# Designing a minibinder for a TetR family regulator

The target is a TetR family transcriptional regulator from Algoriphagus.

Target sequence: MEKLSDKKTSIFDSALELINEHGFHGCPISQVAKNAGVAAGTIYTYFQSKDELILGLFEYASQQIKNFVSSKDDRKLNFEERFFNYWRNLSEFYFKNPSIHGFYDQFLNSPFNSEENQNKPNIWHEWCYSFFEMGVEEGAIKKINPVILSIMVNTNVNSIVKVRKSFGKKLAKNNLDLEEIPNLIWAGIKK

Starting binder: SSMSDSEKVMALLIILNIGLDILSAASDDDDDDDDDEDSEEEKLGFRLIRFALRKLKDFFEQQQ

In silico complex, binder last:
Amino acid sequence: MEKLSDKKTSIFDSALELINEHGFHGCPISQVAKNAGVAAGTIYTYFQSKDELILGLFEYASQQIKNFVSSKDDRKLNFEERFFNYWRNLSEFYFKNPSIHGFYDQFLNSPFNSEENQNKPNIWHEWCYSFFEMGVEEGAIKKINPVILSIMVNTNVNSIVKVRKSFGKKLAKNNLDLEEIPNLIWAGIKK
Amino acid sequence: SSMSDSEKVMALLIILNIGLDILSAASDDDDDDDDDEDSEEEKLGFRLIRFALRKLKDFFEQQQ
């Protein structure tokens, strides 16, 4: 059973803030410690390096996303309903948790997301692959690689949340309604 | 030689994603400009999204 201490949580929260404000280069261990209210030596009892802290934070973020989305997935529903629930719940998580969303997005586009790390199991990504695999196996969606489906859908949710946060007025000015996008994606992938 | 309907739909979904990604990346240059003028990246992003959405809607409406 993994133990998460109050200090470890404070360290993660400090790192989330710094990375969101300044990127990965603006997250030195000394500043993480200062903002978390701990000595720098305390951080090294949990993480041997900044890279380990960032990788641990990625696993923590993945667990939070997975827990929220999976807890709201009702497997008694048909897959179409489960797909729209998946879309809505992932979007809601990102809106409600901007620090985790911002870190997760930056991590995926960073050198920390190396080829070696991409080959390691990730609890959120594995759940997503299984989810779309069920849709293919039930014959609800086209026979597309579930990894590709997961990436396509998740990338669209991620980008839409970012665009809505930054361009709300410009979306209205340009007469763009992003609410129809999940319906169009469903229409494109359904069998 | 011509693209199947399924291939056309997937291409339009890719164009939609590219437009969204361009627009989302443009938000990282976010000095609040007082003048409301879209950057060239923003203009491209909006054009791609509008194009893809219109074509996808037209495609699915024609199948009724």

All structures and outcomes here are computed predictions rather than measurements, so real binding may differ.

## Round 1

Binder loop residue D34 has no lasting target contact. If you try D34E, what outcome do you anticipate?

Result: Essentially no change in predicted binding. The longer glutamate also finds no partner, and the starting design remains the incumbent, the best so far.

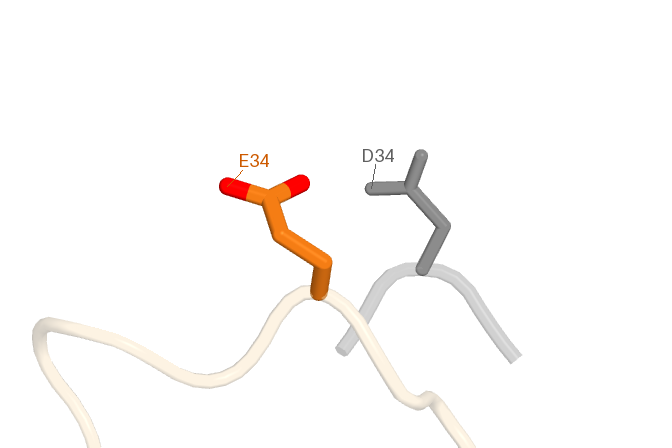
D34E, with the old binder overlaid on the new pose, shows the old side chain in gray and the new in orange, with no target residue (blue elsewhere) near enough to draw. These views use one predicted model apiece and draw its polar contacts as dashes; a bond that most other predictions lack is treated as absent in the text.

## Round 2

F46, in binder helix 2, rests against target K170, N174 and L176. How would you characterise the impact of F46W?

Result: The modelled bound state is destabilised, and F46 stays. No reliable pose emerges, so contacts cannot explain the decline.

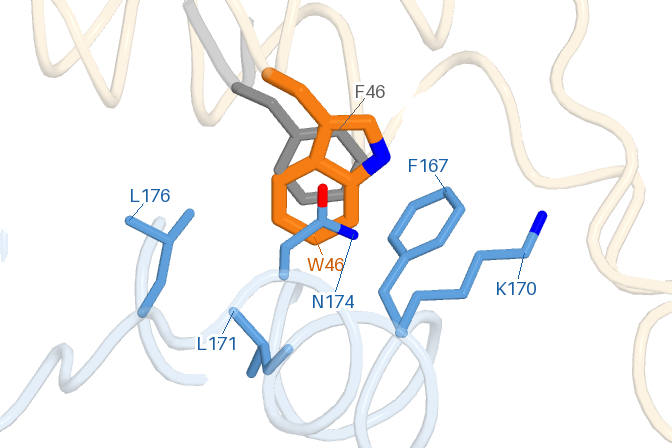
F46W beside target F167, K170, L171, N174 and L176.

## Round 3

Binder loop residue E37 has no regular target partner. Would you expect E37H to help engagement?

Result: No, predicted engagement seems unaffected. Histidine makes no lasting contact either and is not kept.

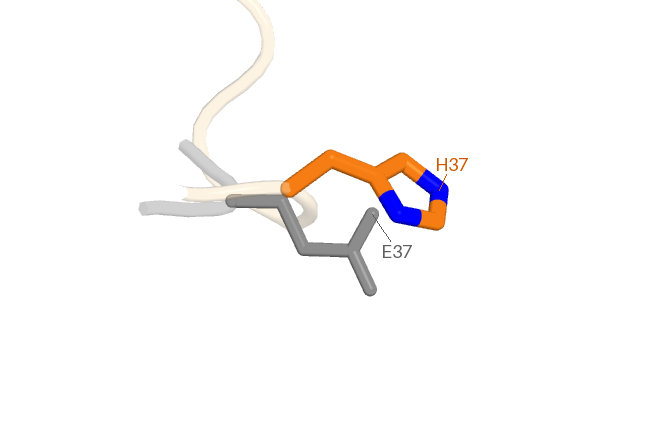
E37H, with no target residue near enough to draw.

## Round 4

L53, in binder helix 2, only grazes target L176, D177, I181 and L184. What does L53M do to predicted affinity?

Result: Predicted affinity rises sharply, making this the incumbent. M53 packs against target E180, I181 and L184, although binder L20 loses target L178. The longer, flexible methionine probably reaches a largely nonpolar surface that branched leucine fits only loosely.

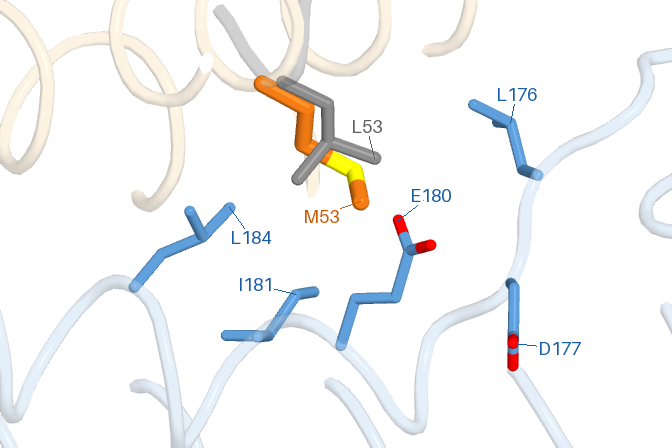
L53M beside target L176, D177, E180, I181 and L184.

## Round 5

N17, in binder helix 1, now lies against target T155. What outcome do you anticipate from N17Q?

Result: An improvement in predicted binding, and the change is kept. Q17 retains T155 and hydrogen bonds to target N156, including its backbone, and S159. The extra methylene likely brings the amide within reach of these polar partners, outweighing binder M53's lost contact with target E180.

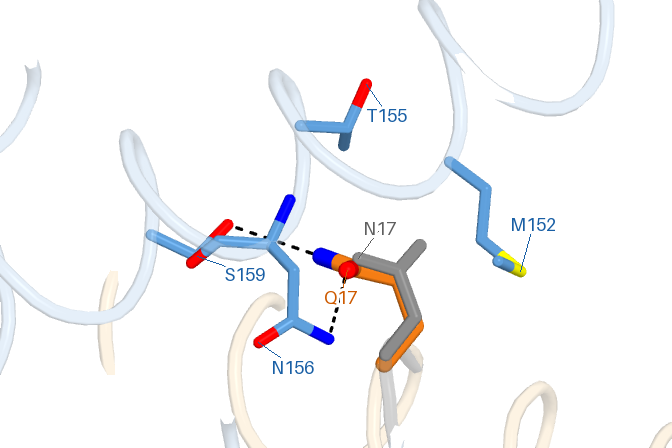
N17Q beside target M152, T155, N156 and S159.

## Round 6

Binder V9 in helix 1 brushes target G188; in the loop, D34 brushes target K173 and D35 has no regular partner. How do V9I, D34E and D35A together affect the bound state?

Result: Its predicted stability is about the same, and the incumbent stays. I9 settles against G188, E34 loses K173, A35 grazes target K170, and binder D28 gains a salt bridge to target K162. These added contacts bring no evident net benefit.

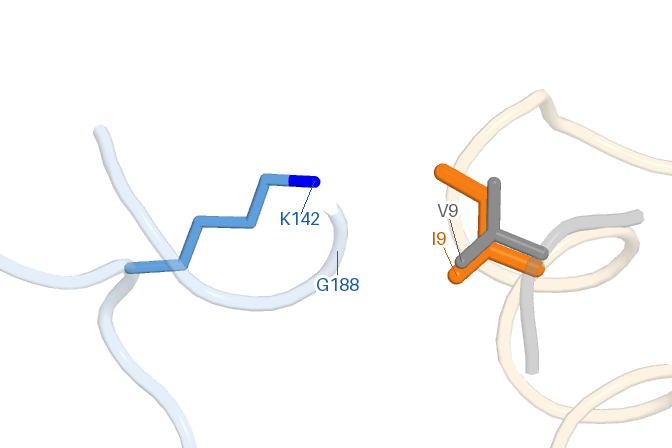
V9I beside target K142 and G188.

## Round 7

E42, in binder helix 2, leans on target F167 and forms a salt bridge with K170. Would you expect E42Q to help?

Result: No, modelled engagement seems unaffected, so E42 stays. Q42 keeps F167 and hydrogen bonds to K170, suggesting that a neutral polar group can stand in for the charge.

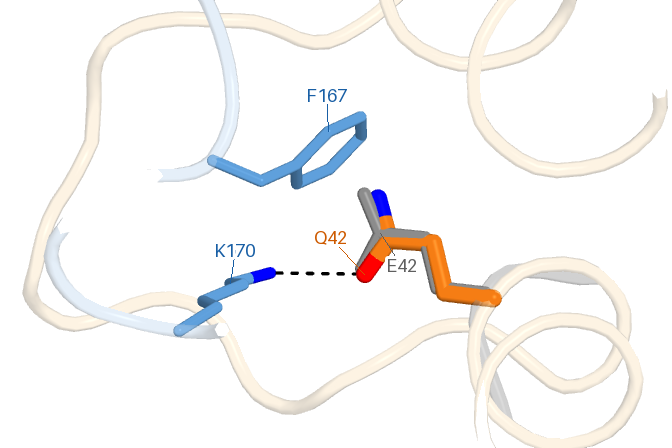
E42Q beside target F167 and K170.

## Round 8

L56, in binder helix 2, sits against target L184. How does predicted affinity respond to L56N?

Result: Predicted affinity falls steeply, and L56 stays. N56 still meets L184, but binder F60 loses target L184 and G188, and binder Q17 loses its bond to the target N156 backbone. Binder M10 and L13 pick up G188 and L184, respectively. A polar amide probably suits this hydrophobic patch poorly, giving up water without gaining a hydrogen bond to the target.

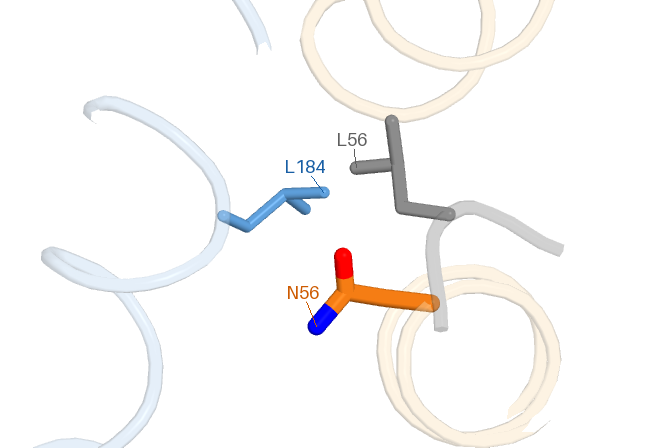
L56N beside target L184.

## Round 9

Binder L20 in helix 1 contacts target S159 and I160. In helix 2, F46 contacts target K170, N174 and L176, while R50 hydrogen bonds to N174 and rests on L176. What do you anticipate from L20A, F46Y and R50D together?

Result: A large decline in predicted binding, so none is kept. A20 loses I160, and D50 loses the N174 bonds and only skims L176. Y46 trades K170 for target F167 and hydrogen bonds to N174. Binder Q17 also loses its hydrogen bonds to the target. The shortened side chains may be responsible, but no change is isolated.

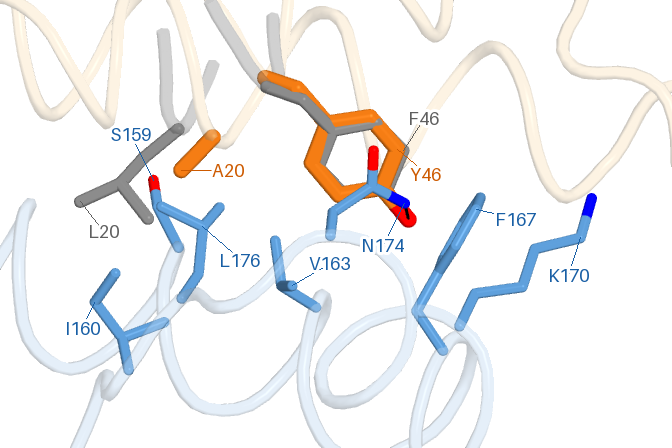
F46Y and L20A beside target S159, I160, V163, F167, K170, N174 and L176.

## Round 10

Binder L20 lies against target S159 and I160. How would you characterise the impact of L20F?

Result: The modelled bound state is destabilised, and leucine stays. F20 additionally reaches target V163, L178 and I181, but its neighbours suffer: Q17 loses its bond to the target N156 backbone, D21 its bond to S159, and S24 its contact with target K162. The bulky ring may push this stretch of helix out of position.

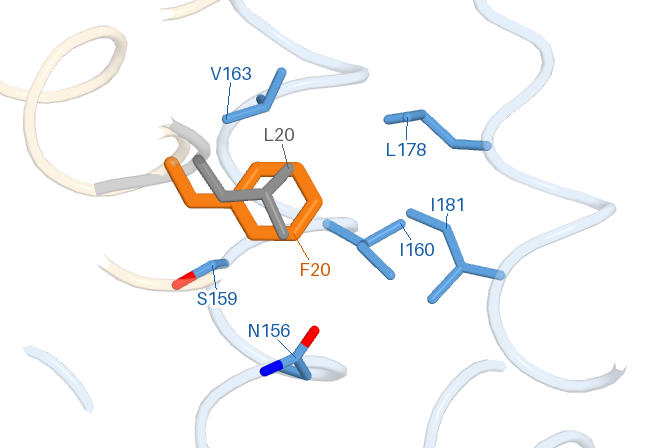
L20F beside target N156, S159, I160, V163, L178 and I181.

## Round 11

In binder helix 1, S6 grazes target K142, L13 contacts target M152 and I185, and S24 contacts target K162. Would you expect S6D, L13F and S24I together to help?

Result: Yes, they are predicted to help, and all enter the incumbent. D6 forms a salt bridge with K142. F13 adds target L184 and G188, I24 adds target S159 and V163, and binder L20 also gains V163. Both charge pairing and fuller nonpolar packing plausibly contribute, though their shares are unknown.

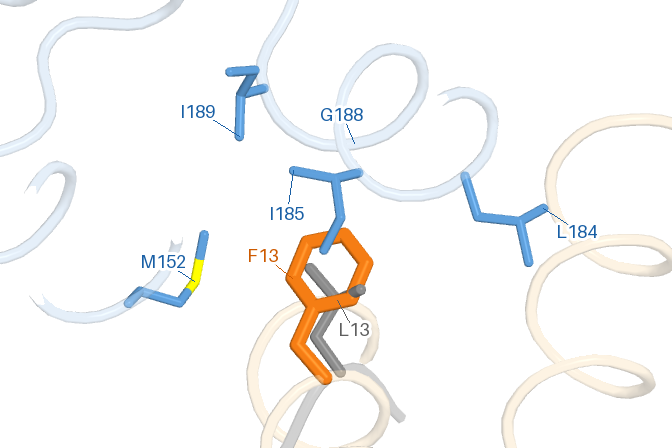
L13F beside target M152, L184, I185, G188 and I189.

## Round 12

In the new incumbent, loop residue D34 has no lasting target contact. What does D34E do to predicted affinity here?

Result: Predicted affinity holds steady, and D34 stays. Glutamate preserves the charge and again finds no partner.

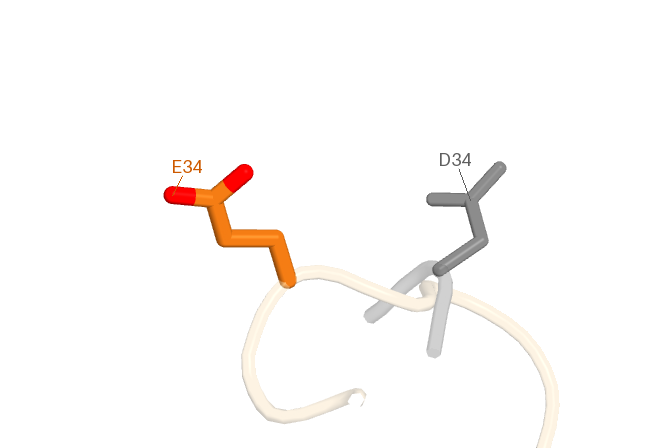
D34E, with the old binder overlaid on the new pose and no target residue near enough to draw.

## Round 13

In the binder loop, E37 brushes target K170 and D38 forms a salt bridge with it. F60 in helix 2 covers target L184, A187 and G188. What do you anticipate from E37N, D38K and F60W?

Result: A decline in predicted binding, leaving the incumbent in place. N37 has no regular partner, K38 merely grazes target N174, and W60 retains only A187. Binder F13 also loses L184. The broken salt bridge, an oversized ring, or both could account for this.

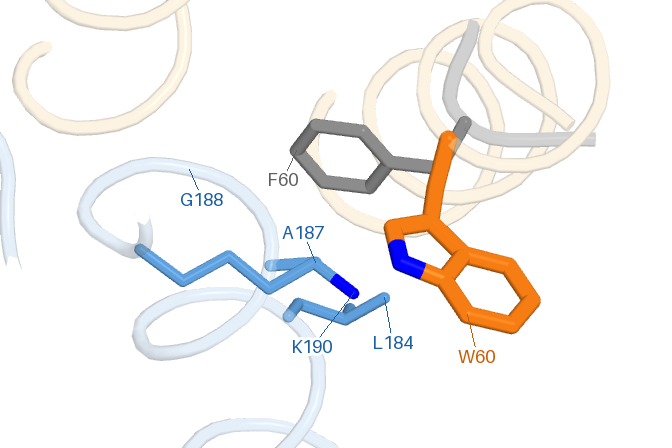
F60W beside target L184, A187, G188 and K190.

## Round 14

K8, in binder helix 1, makes no sustained target contact. How does K8I affect the bound state?

Result: The modelled bound state is essentially unaltered, and K8 stays. Isoleucine does not engage the target either, so its hydrophobic surface presumably goes unused.

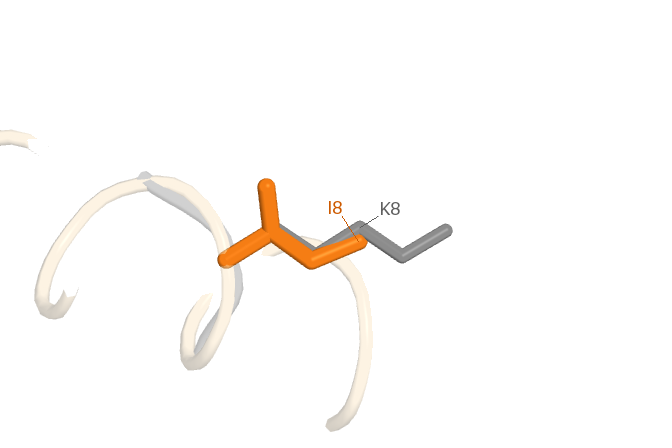
K8I, with no target residue close enough to show.

## Round 15

I18, also in binder helix 1, has no regular target partner. Would you expect I18H to help?

Result: No, predicted engagement seems unaffected, and I18 stays. Histidine likewise remains out of the interface, which probably explains why its polarity is tolerated.

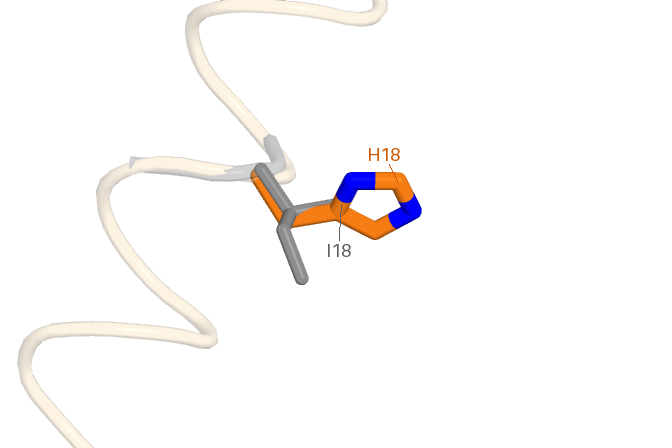
I18H, with no target residue within drawing range.

## Round 16

In binder helix 1, F13 contacts target M152, L184, I185 and G188, L16 contacts target I181, and L23 contacts target V163 and F167. How does predicted affinity respond to F13L, L16F and L23M?

Result: Predicted affinity falls sharply, and the incumbent stands. L13 only skims M152 and I185, F16 spreads onto target N156, I160 and L178 as well as I181, and M23 keeps the same partners. A ring at 16 may hold position 13 away from the target, but these changes are not separated.

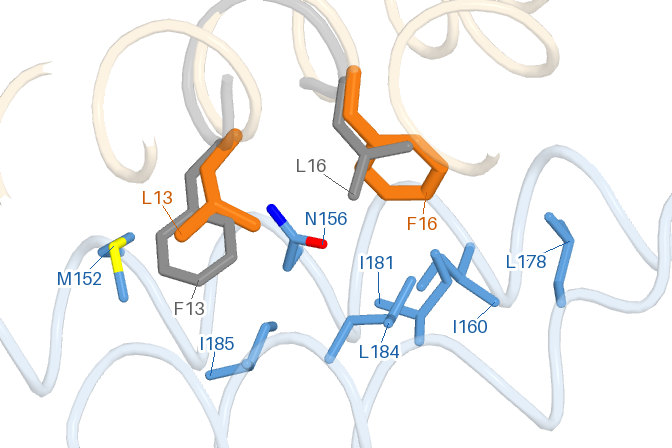
L16F and F13L beside target M152, N156, I160, L178, I181, L184 and I185.

## Round 17

Binder F13 covers target M152, L184, I185 and G188; I24 meets target S159, K162 and V163; and F46 meets target K170, N174 and L176. What do you anticipate from F13L, I24S and F46R?

Result: A decline in predicted binding, so none is kept. L13 loses L184 and G188, S24 loses V163, and R46 loses K170. Binder Q17 also loses its bond to S159. Thinner packing is a plausible cause, and arginine may be repelled by K170, though neither effect is isolated.

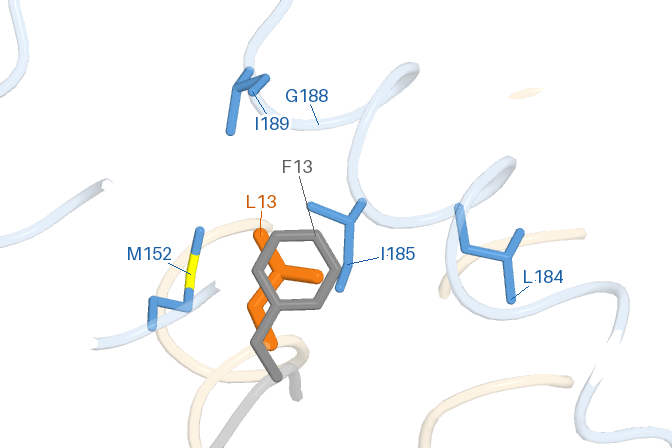
F13L beside target M152, L184, I185, G188 and I189.

## What this target wants from a binder

The best design comes from round 11. It carries S6D, L13F, N17Q, S24I and L53M, and is predicted to bind far better than the start.

Final binder: SSMSDDEKVMALFIILQIGLDILIAASDDDDDDDDDEDSEEEKLGFRLIRFAMRKLKDFFEQQQ

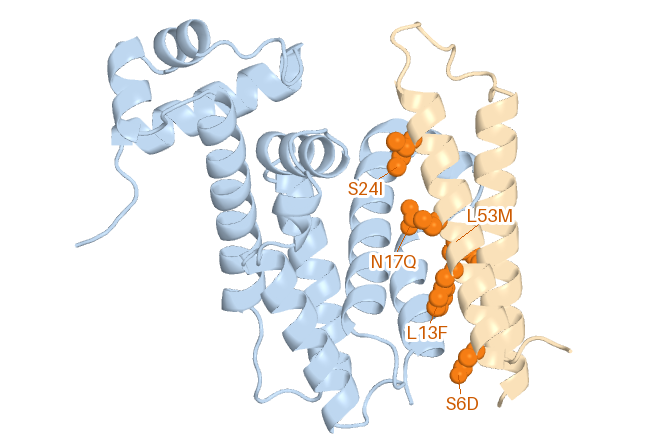
The final complex, with the target pale blue, the binder pale orange and side chains that differ from the start as orange spheres.

The predictions favor hydrophobic side chains over target I181, L184 and I185, supplied by binder F13, L16, M53, L56 and F60. Single changes most clearly support flexible methionine at 53 and nonpolar leucine at 56. Binder L20, L23 and I24 extend this packing across target I160, V163 and F167, while F46 covers target L176.

Among polar binder residues, the predictions favor glutamine at 17, long enough to hydrogen bond with target N156 and S159. The best design also pairs D6 with target K142, D38 with target K170 and R50 with target N174, though none is tested alone. Binder position 42 accepts glutamate or glutamine.

The predictions argue against asparagine at binder position 56 and extra bulk such as phenylalanine at 20 or tryptophan at 46. The changes tried away from the interface, at 8, 18, 34 and 37, offer no predicted gain.